# Editing a Helical Minibinder Against ROA7745_01258, from S53H to K10Y

## The chemical problem

The target is the UPF0102 protein ROA7745_01258 from Roseovarius, or possibly one domain of it. The site considered here is chemically mixed. Helices, strands and loops all contribute to it, and greasy side chains sit close to charged and polar ones. A binder therefore has to bury hydrophobic surface without stranding the polar groups beside it, and it must do so from a small, rigid scaffold.

The binder is a helical minibinder of 73 residues. In each round one mutation is made to the parent, which is the best design reached so far, and the parent is replaced only when the mutant is predicted to bind better. Every structure and every binding effect described here is computed; however plausible, none has been measured.

Target sequence: MTGQTDINARSAAARARRDAGQRADLSGRSAEARVAAEYERMGYDLIETRWRGTGGEVDFIFAQGDLLVFTEVKKARSIDAAIRSLRTGQMQRIHRAASEYLAHAPNGQLSEVRFDLAAMDGSGHIQLIENAFGHF

Starting design, the first parent: MTLLERVLDKYGLARTFVENPGAREEILKAMTPSDRSIAIELVEALLEGRIKSESTAFNVGWQIQEMIKRALQ

This is the structural model for those sequences.
């Protein structure tokens, strides 16, 4: 059995996981997965992961009712270092990505929004900072 | 200060657009039709107090400023 679709789906997925380095991938997925789980515990729905526009990218888009939350994850040795690692240029690119996303949302650019930072330290401890870069 | 005043203090190009009819007219002429329509809608929502959330109001202000920057390039 050598169906094109079966080979594509299973082979590509399996190769991508193995070739991307399982230990590094587990560490990265653990961080993002734990952030997503924390938002879900707080009642948010995960809408998009690594949503990419033409001028930027955001790690997560969550929804709670009419509110859309754009969350960037930063990992460093300490929470304070993670917070400092988010630079104005990246904030601008995340806002641009959000603007592109909002163009297709029901309420457009008037959608209720929040821009959050999920900071993680070397021990895997997470601090969620709501509205961390709503303006800059 | 009001939320509106705080947003306009942060985004000076948006303040100019709101407060200066001559500059507003020139900026609108320089915008694409799509940006023009969106900018008017956003400014009206902001001025009319239809935006209650601080996060959303500042995002709207930022959007207006970016549209003006694009128009003035």

On the target, the site gathers helix residues such as H95, R96, S99 and L102, the strand residues V113, R114 and F115, and loop residues including Q109, L110, E112, H135 and F136. In the starting design, the binder's helix 4 covers L110, its helix 5 runs past V113, F115 and H95, and K10 on helix 1 reaches F136.

## S53H

The first mutation is S53H, in the binder loop that leads into helix 5. In the parent, S53 only grazes the target's E112 and V113. The change is predicted to be very harmful, and the parent stays as it is. The model no longer settles on a reliable placement for the mutant, so there are no new contacts to interpret. Histidine is much bulkier than serine, and crowding is a possible cause, but the contacts cannot confirm it.

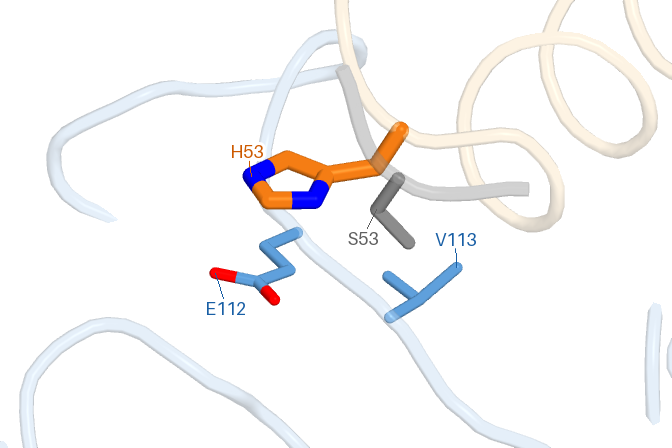
Close-up of S53H with the target's E112 and V113 drawn; the old side chain is gray, the new one orange and the target's residues blue. These views use one predicted model apiece and draw its polar contacts as dashes; a bond that most other predictions lack is treated as absent in the text.

## T56W

T56W falls on helix 5. The parent's T56 rests against the target's E112, hydrogen bonds to it, and makes a second hydrogen bond to the backbone of V113. Predicted affinity falls, so T56 is kept. Yet W56 gains plenty of contact: it lies against A98, S99, L102, V113 and F115 and hydrogen bonds to Q109. The binder also shifts, bringing its S34 and D35 to the target's R96, while K10 loses H135, E41 loses L110 and L42 loses Q109. The likely reason is size: the large indole seems to find a place only by displacing contacts elsewhere.

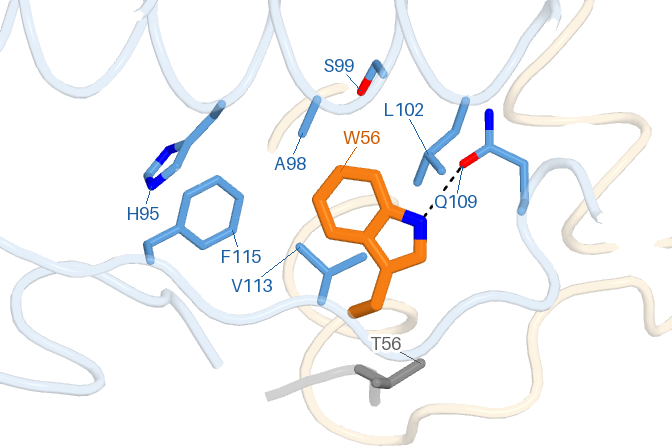
Close-up of T56W with the target's H95, A98, S99, L102, Q109, V113 and F115 drawn.

## L42S

L42S exchanges a greasy side chain on helix 4 for a small polar one. L42 sits against the target's Q109 and L110. Computed binding goes down sharply, and the parent is unchanged. No dependable pose emerges for the mutant. A plausible reading is that serine is too small and too polar to replace the hydrophobic contact that leucine makes with L110.

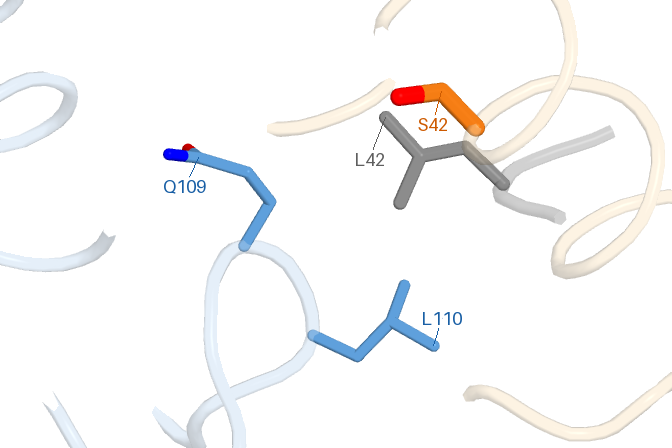
Close-up of L42S with the target's Q109 and L110 drawn.

## G61A

G61A adds a single methyl group on helix 5, at a position with no steady contact to the target. The mutation is computed to be favorable, and A61 is carried into the new parent. A61 does not touch the target either. Elsewhere, the binder's I38 comes to rest against Q109, while K10 gives up its contact with H135. These small exchanges do not explain the gain. Alanine generally suits a helix better than flexible glycine, so a steadier helix 5 is one possible cause.

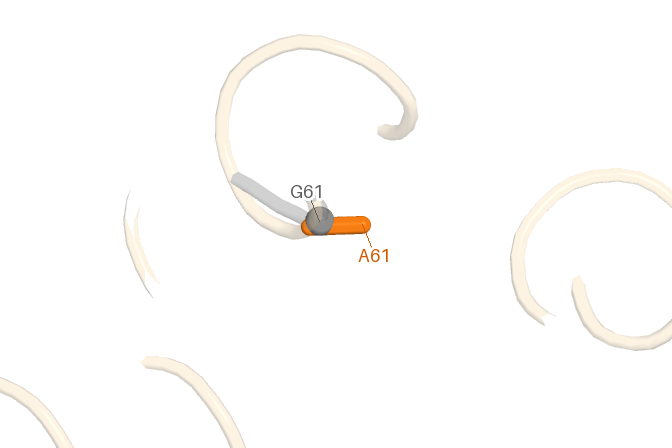
Close-up of G61A, where no target residue is close enough to be drawn.

## T56N

T56N returns to helix 5 with a polar side chain much nearer in size to threonine. In the current parent, T56 lies against the target's E112 and hydrogen bonds to the backbone of V113. The mutation is predicted to be very harmful, and T56 stays. The model gives no trustworthy pose, so the contacts cannot say why. Asparagine is polar and can hydrogen bond, which suggests that polarity alone is not enough to fill threonine's role here.

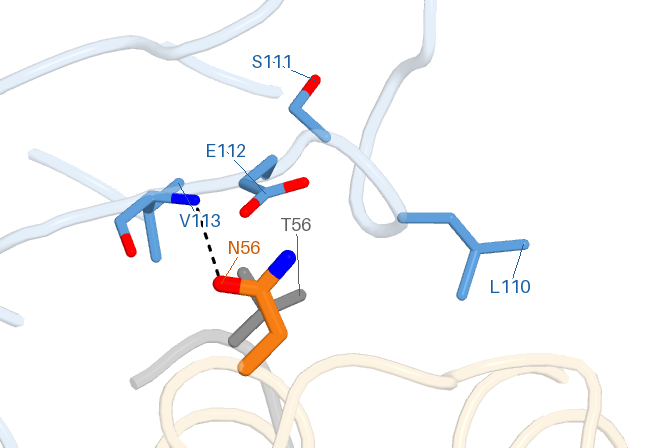
Close-up of T56N with the target's L110, S111, E112 and V113 drawn.

## L42K

L42K puts a long, positively charged side chain where L42 lies against the target's Q109 and L110. Predicted affinity falls steeply, and leucine is retained. Again the model finds no reliable arrangement. Lysine is far longer than serine, so length does not appear to be what matters; the more likely problem is placing a charge where leucine offers a greasy surface to L110.

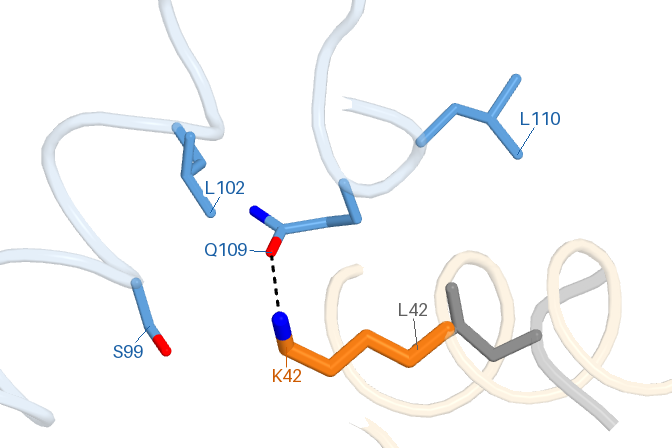
Close-up of L42K with the target's S99, L102, Q109 and L110 drawn.

## S55N

S55N enlarges a polar residue near the start of helix 5. The side chain of S55 hydrogen bonds to the backbone of the target's V113. Computed binding is essentially unchanged, and the parent keeps serine. N55 preserves that hydrogen bond and adds another to N131. Around it, T56 exchanges its bond to the V113 backbone for one to the backbone of S111 and moves against L110, while I38 loses Q109 and N59 loses F115. The gains and losses may simply offset one another.

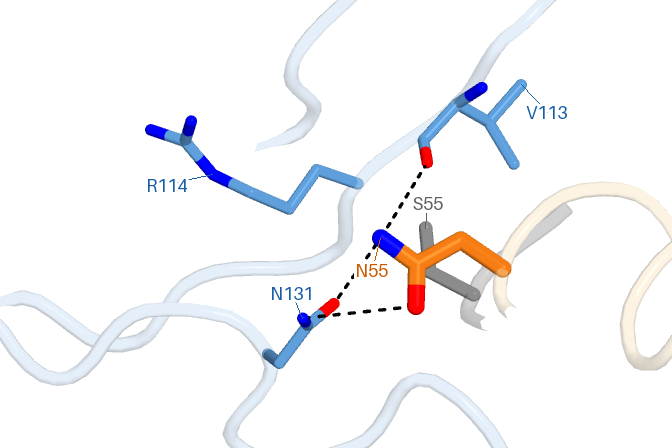
Close-up of S55N with the target's V113, R114 and N131 drawn.

## N59F

N59F swaps a polar side chain on helix 5 for a large aromatic one. N59 lies against the target's V113 and F115, two hydrophobic strand residues. The mutation is predicted to be strongly helpful, and F59 joins A61 in the parent. F59 keeps both contacts and extends to H95, A98 and S99 on the target's helices. Nearby, S55 now meets R114, and Q63 trades its contacts with Q109 for packing against S99. The likely reason is that an aromatic ring matches this largely nonpolar patch better than an amide does.

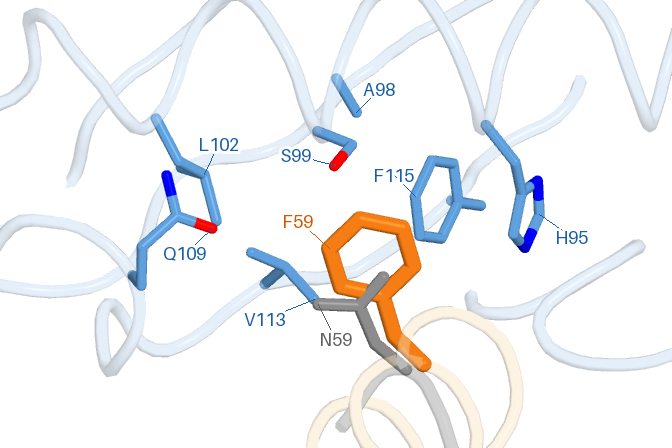
Close-up of N59F with the target's H95, A98, S99, L102, Q109, V113 and F115 drawn.

## K69E

K69E reverses a charge toward the end of helix 5, where K69 has no steady contact with the target. The change is predicted to be harmless, neither gaining nor losing affinity, and K69 remains. E69 makes no steady contact either. The binder's E66 picks up a salt bridge with the target's R96, while S55 loses its contact with R114. That new charge pair evidently brings no net predicted benefit.

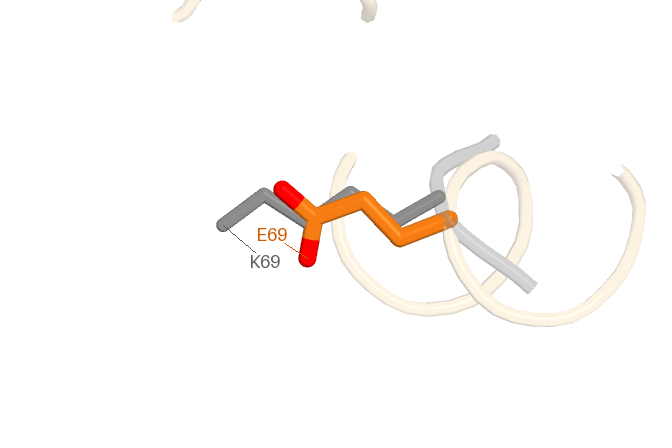
Close-up of K69E, where no target residue is close enough to be drawn.

## S55I

S55I replaces the small polar residue on helix 5 with a branched, greasy one. S55 hydrogen bonds to the backbone of the target's V113 and touches R114. The mutation is computed to be unfavorable, and serine stays. I55 rests instead against N131 and G134, and the hydrogen bond is gone. Isoleucine's side chain cannot form such a bond, which probably accounts for the loss; asparagine, which keeps the bond, costs nothing at this position.

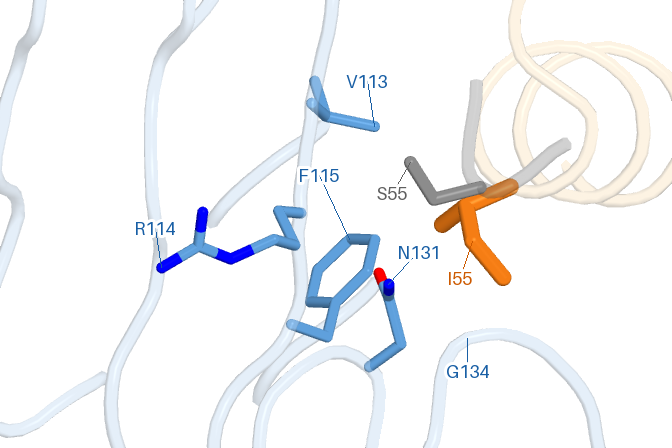
Close-up of S55I with the target's V113, R114, F115, N131 and G134 drawn.

## Y11W

Y11W enlarges an aromatic residue in the loop after helix 1. Y11 makes only light contact with the target's H135 and F136. Predicted affinity falls, and tyrosine is kept. W11 still grazes F136 but no longer reaches H135. So slight a change in contact hardly explains the result, though tryptophan's extra bulk may fit poorly here.

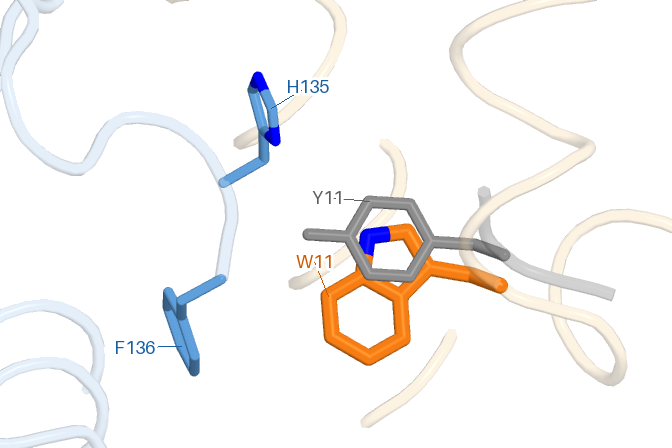
Close-up of Y11W with the target's H135 and F136 drawn.

## Q63R

Q63R gives helix 5 a longer, positively charged side chain. Q63 hydrogen bonds to the target's S99 and lies against it. Computed binding goes up, and R63 enters the parent alongside F59 and A61. R63 keeps both interactions with S99 and adds hydrogen bonds to the side chain and backbone of Q109, while S55 loses its contact with R114. Arginine's greater length and capacity for hydrogen bonding probably let it serve S99 and Q109 together.

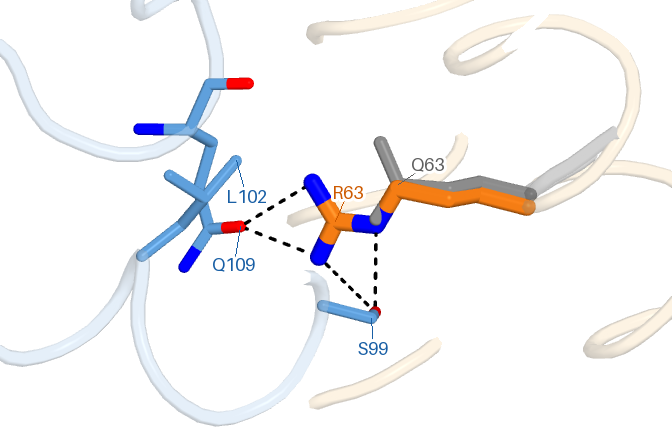
Close-up of Q63R with the target's S99, L102 and Q109 drawn.

## Y11R

Y11R exchanges the loop's aromatic ring for a flexible positive charge. As before, Y11 only skims the target's H135 and F136. The mutation is predicted to be neutral, and the parent is unchanged. R11 hydrogen bonds to the backbone of F136, but K10 loses its own hydrogen bond there along with its packing against F136. One basic residue seems to take over the other's job, which would explain the lack of net gain.

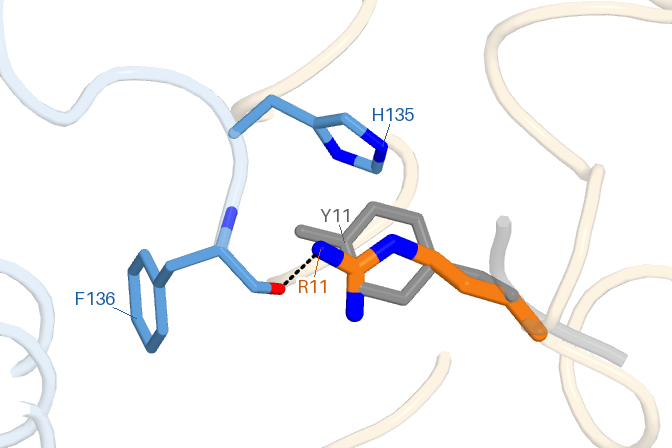
Close-up of Y11R with the target's H135 and F136 drawn.

## E41I

E41I removes a negative charge from helix 4, where E41 rests against the target's L110. Predicted affinity neither rises nor falls appreciably, and E41 stays. I41 covers the same leucine. Since both side chains make that contact, the charge at this position probably matters little.

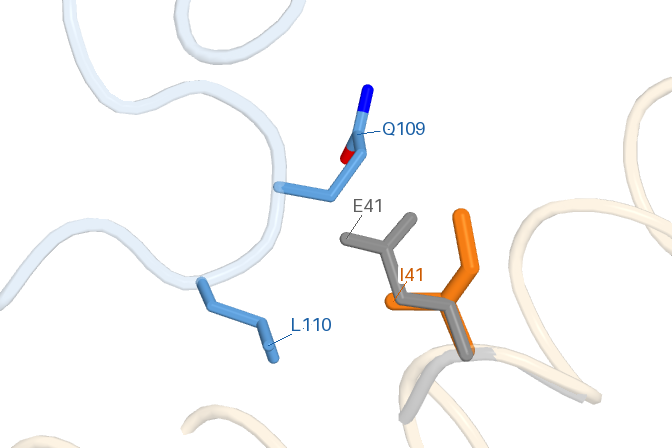
Close-up of E41I with the target's Q109 and L110 drawn.

## K52Q

K52Q neutralizes a lysine in the loop before helix 5. K52 comes only loosely near the target's E112. The mutation is computed to be neither favorable nor unfavorable, and lysine remains. Q52 has no steady contact with the target. Although K52 and E112 carry opposite charges, their attraction appears too weak here to count.

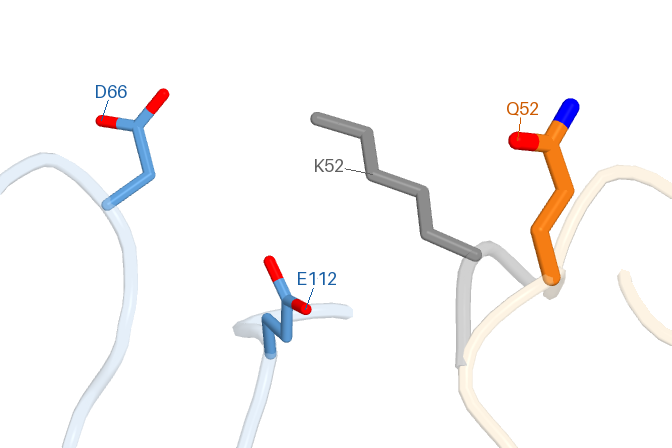
Close-up of K52Q with the target's D66 and E112 drawn.

## Y11F

Y11F strips only the hydroxyl from the tyrosine that lightly meets the target's H135 and F136. The change is predicted to be harmless, with no gain, and Y11 is retained. F11 makes no steady contact with the target. The hydroxyl, and the light contact itself, therefore seem dispensable.

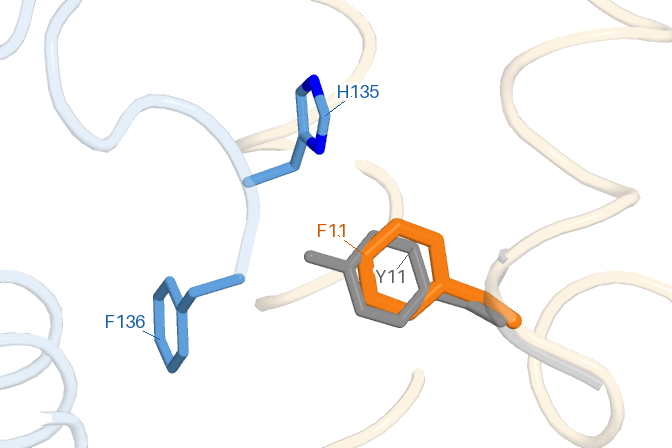
Close-up of Y11F with the target's H135 and F136 drawn.

## K10Y

K10Y replaces the lysine on helix 1 that hydrogen bonds to the backbone of the target's F136 and lies against its ring. Computed binding holds level, so the parent keeps K10. Y10 retains both interactions and also packs against H135, which the neighboring Y11 now touches as well. The added aromatic contact brings no predicted advantage, and the contacts do not show why.

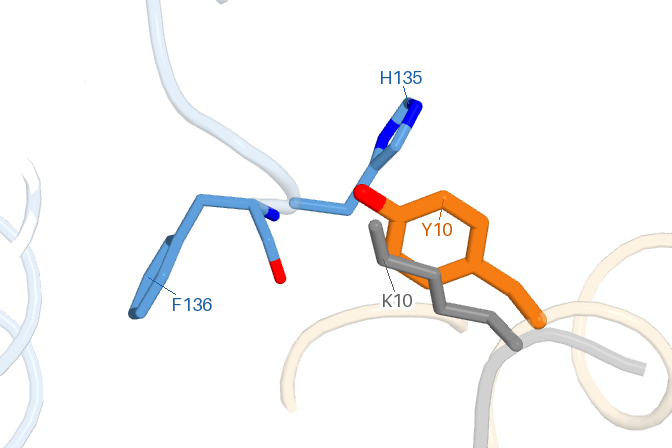
Close-up of K10Y with the target's H135 and F136 drawn.

## The final design

The best design overall is the parent that emerged from Q63R. It carries G61A, N59F and Q63R, and its predicted binding is far better than that of the starting design.

Final design: MTLLERVLDKYGLARTFVENPGAREEILKAMTPSDRSIAIELVEALLEGRIKSESTAFFVAWRIQEMIKRALQ

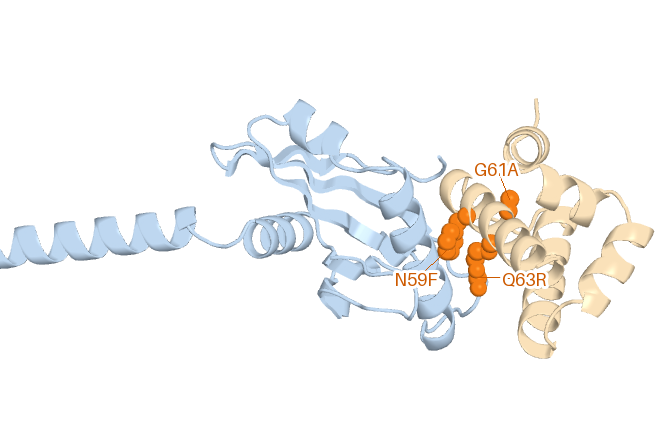
The whole final complex, with the target pale blue, the binder pale orange and the side chains that differ from the start shown as orange spheres.

## What this target wants from a binder

The predictions favor a binder whose helix 5 carries most of the interface. Position 59 calls for a large aromatic side chain: phenylalanine spans the target's V113, F115, H95, A98 and S99, and gives the largest predicted gain of any mutation. Beside it, position 63 favors a long side chain rich in hydrogen bonding, as arginine is, to engage S99 and Q109. W62, never varied, lies against H95, R96 and F136 in the final model.

The edge near V113 asks for something smaller. Position 55 favors a polar residue that can bond to the V113 backbone; serine and asparagine both serve, while isoleucine is predicted to weaken binding. Position 56 favors threonine, since both tryptophan and asparagine are predicted to be harmful, and tryptophan shows that more contacts need not mean better binding. At position 53, histidine is best avoided.

On helix 4, position 42 favors a greasy side chain against Q109 and L110, and both serine and lysine are predicted to be very costly there. Position 41 is more forgiving, with glutamate and isoleucine equally acceptable. On helix 1, lysine or tyrosine at position 10 can hold the F136 backbone. Position 11 tolerates phenylalanine or arginine, but not tryptophan.

Away from direct contact, alanine is favored over glycine at position 61, perhaps because it steadies the helix. Charge changes at the rim, at positions 52 and 69, are predicted to make little difference, so effort is better spent on the aromatic, greasy and hydrogen-bonding positions at the center.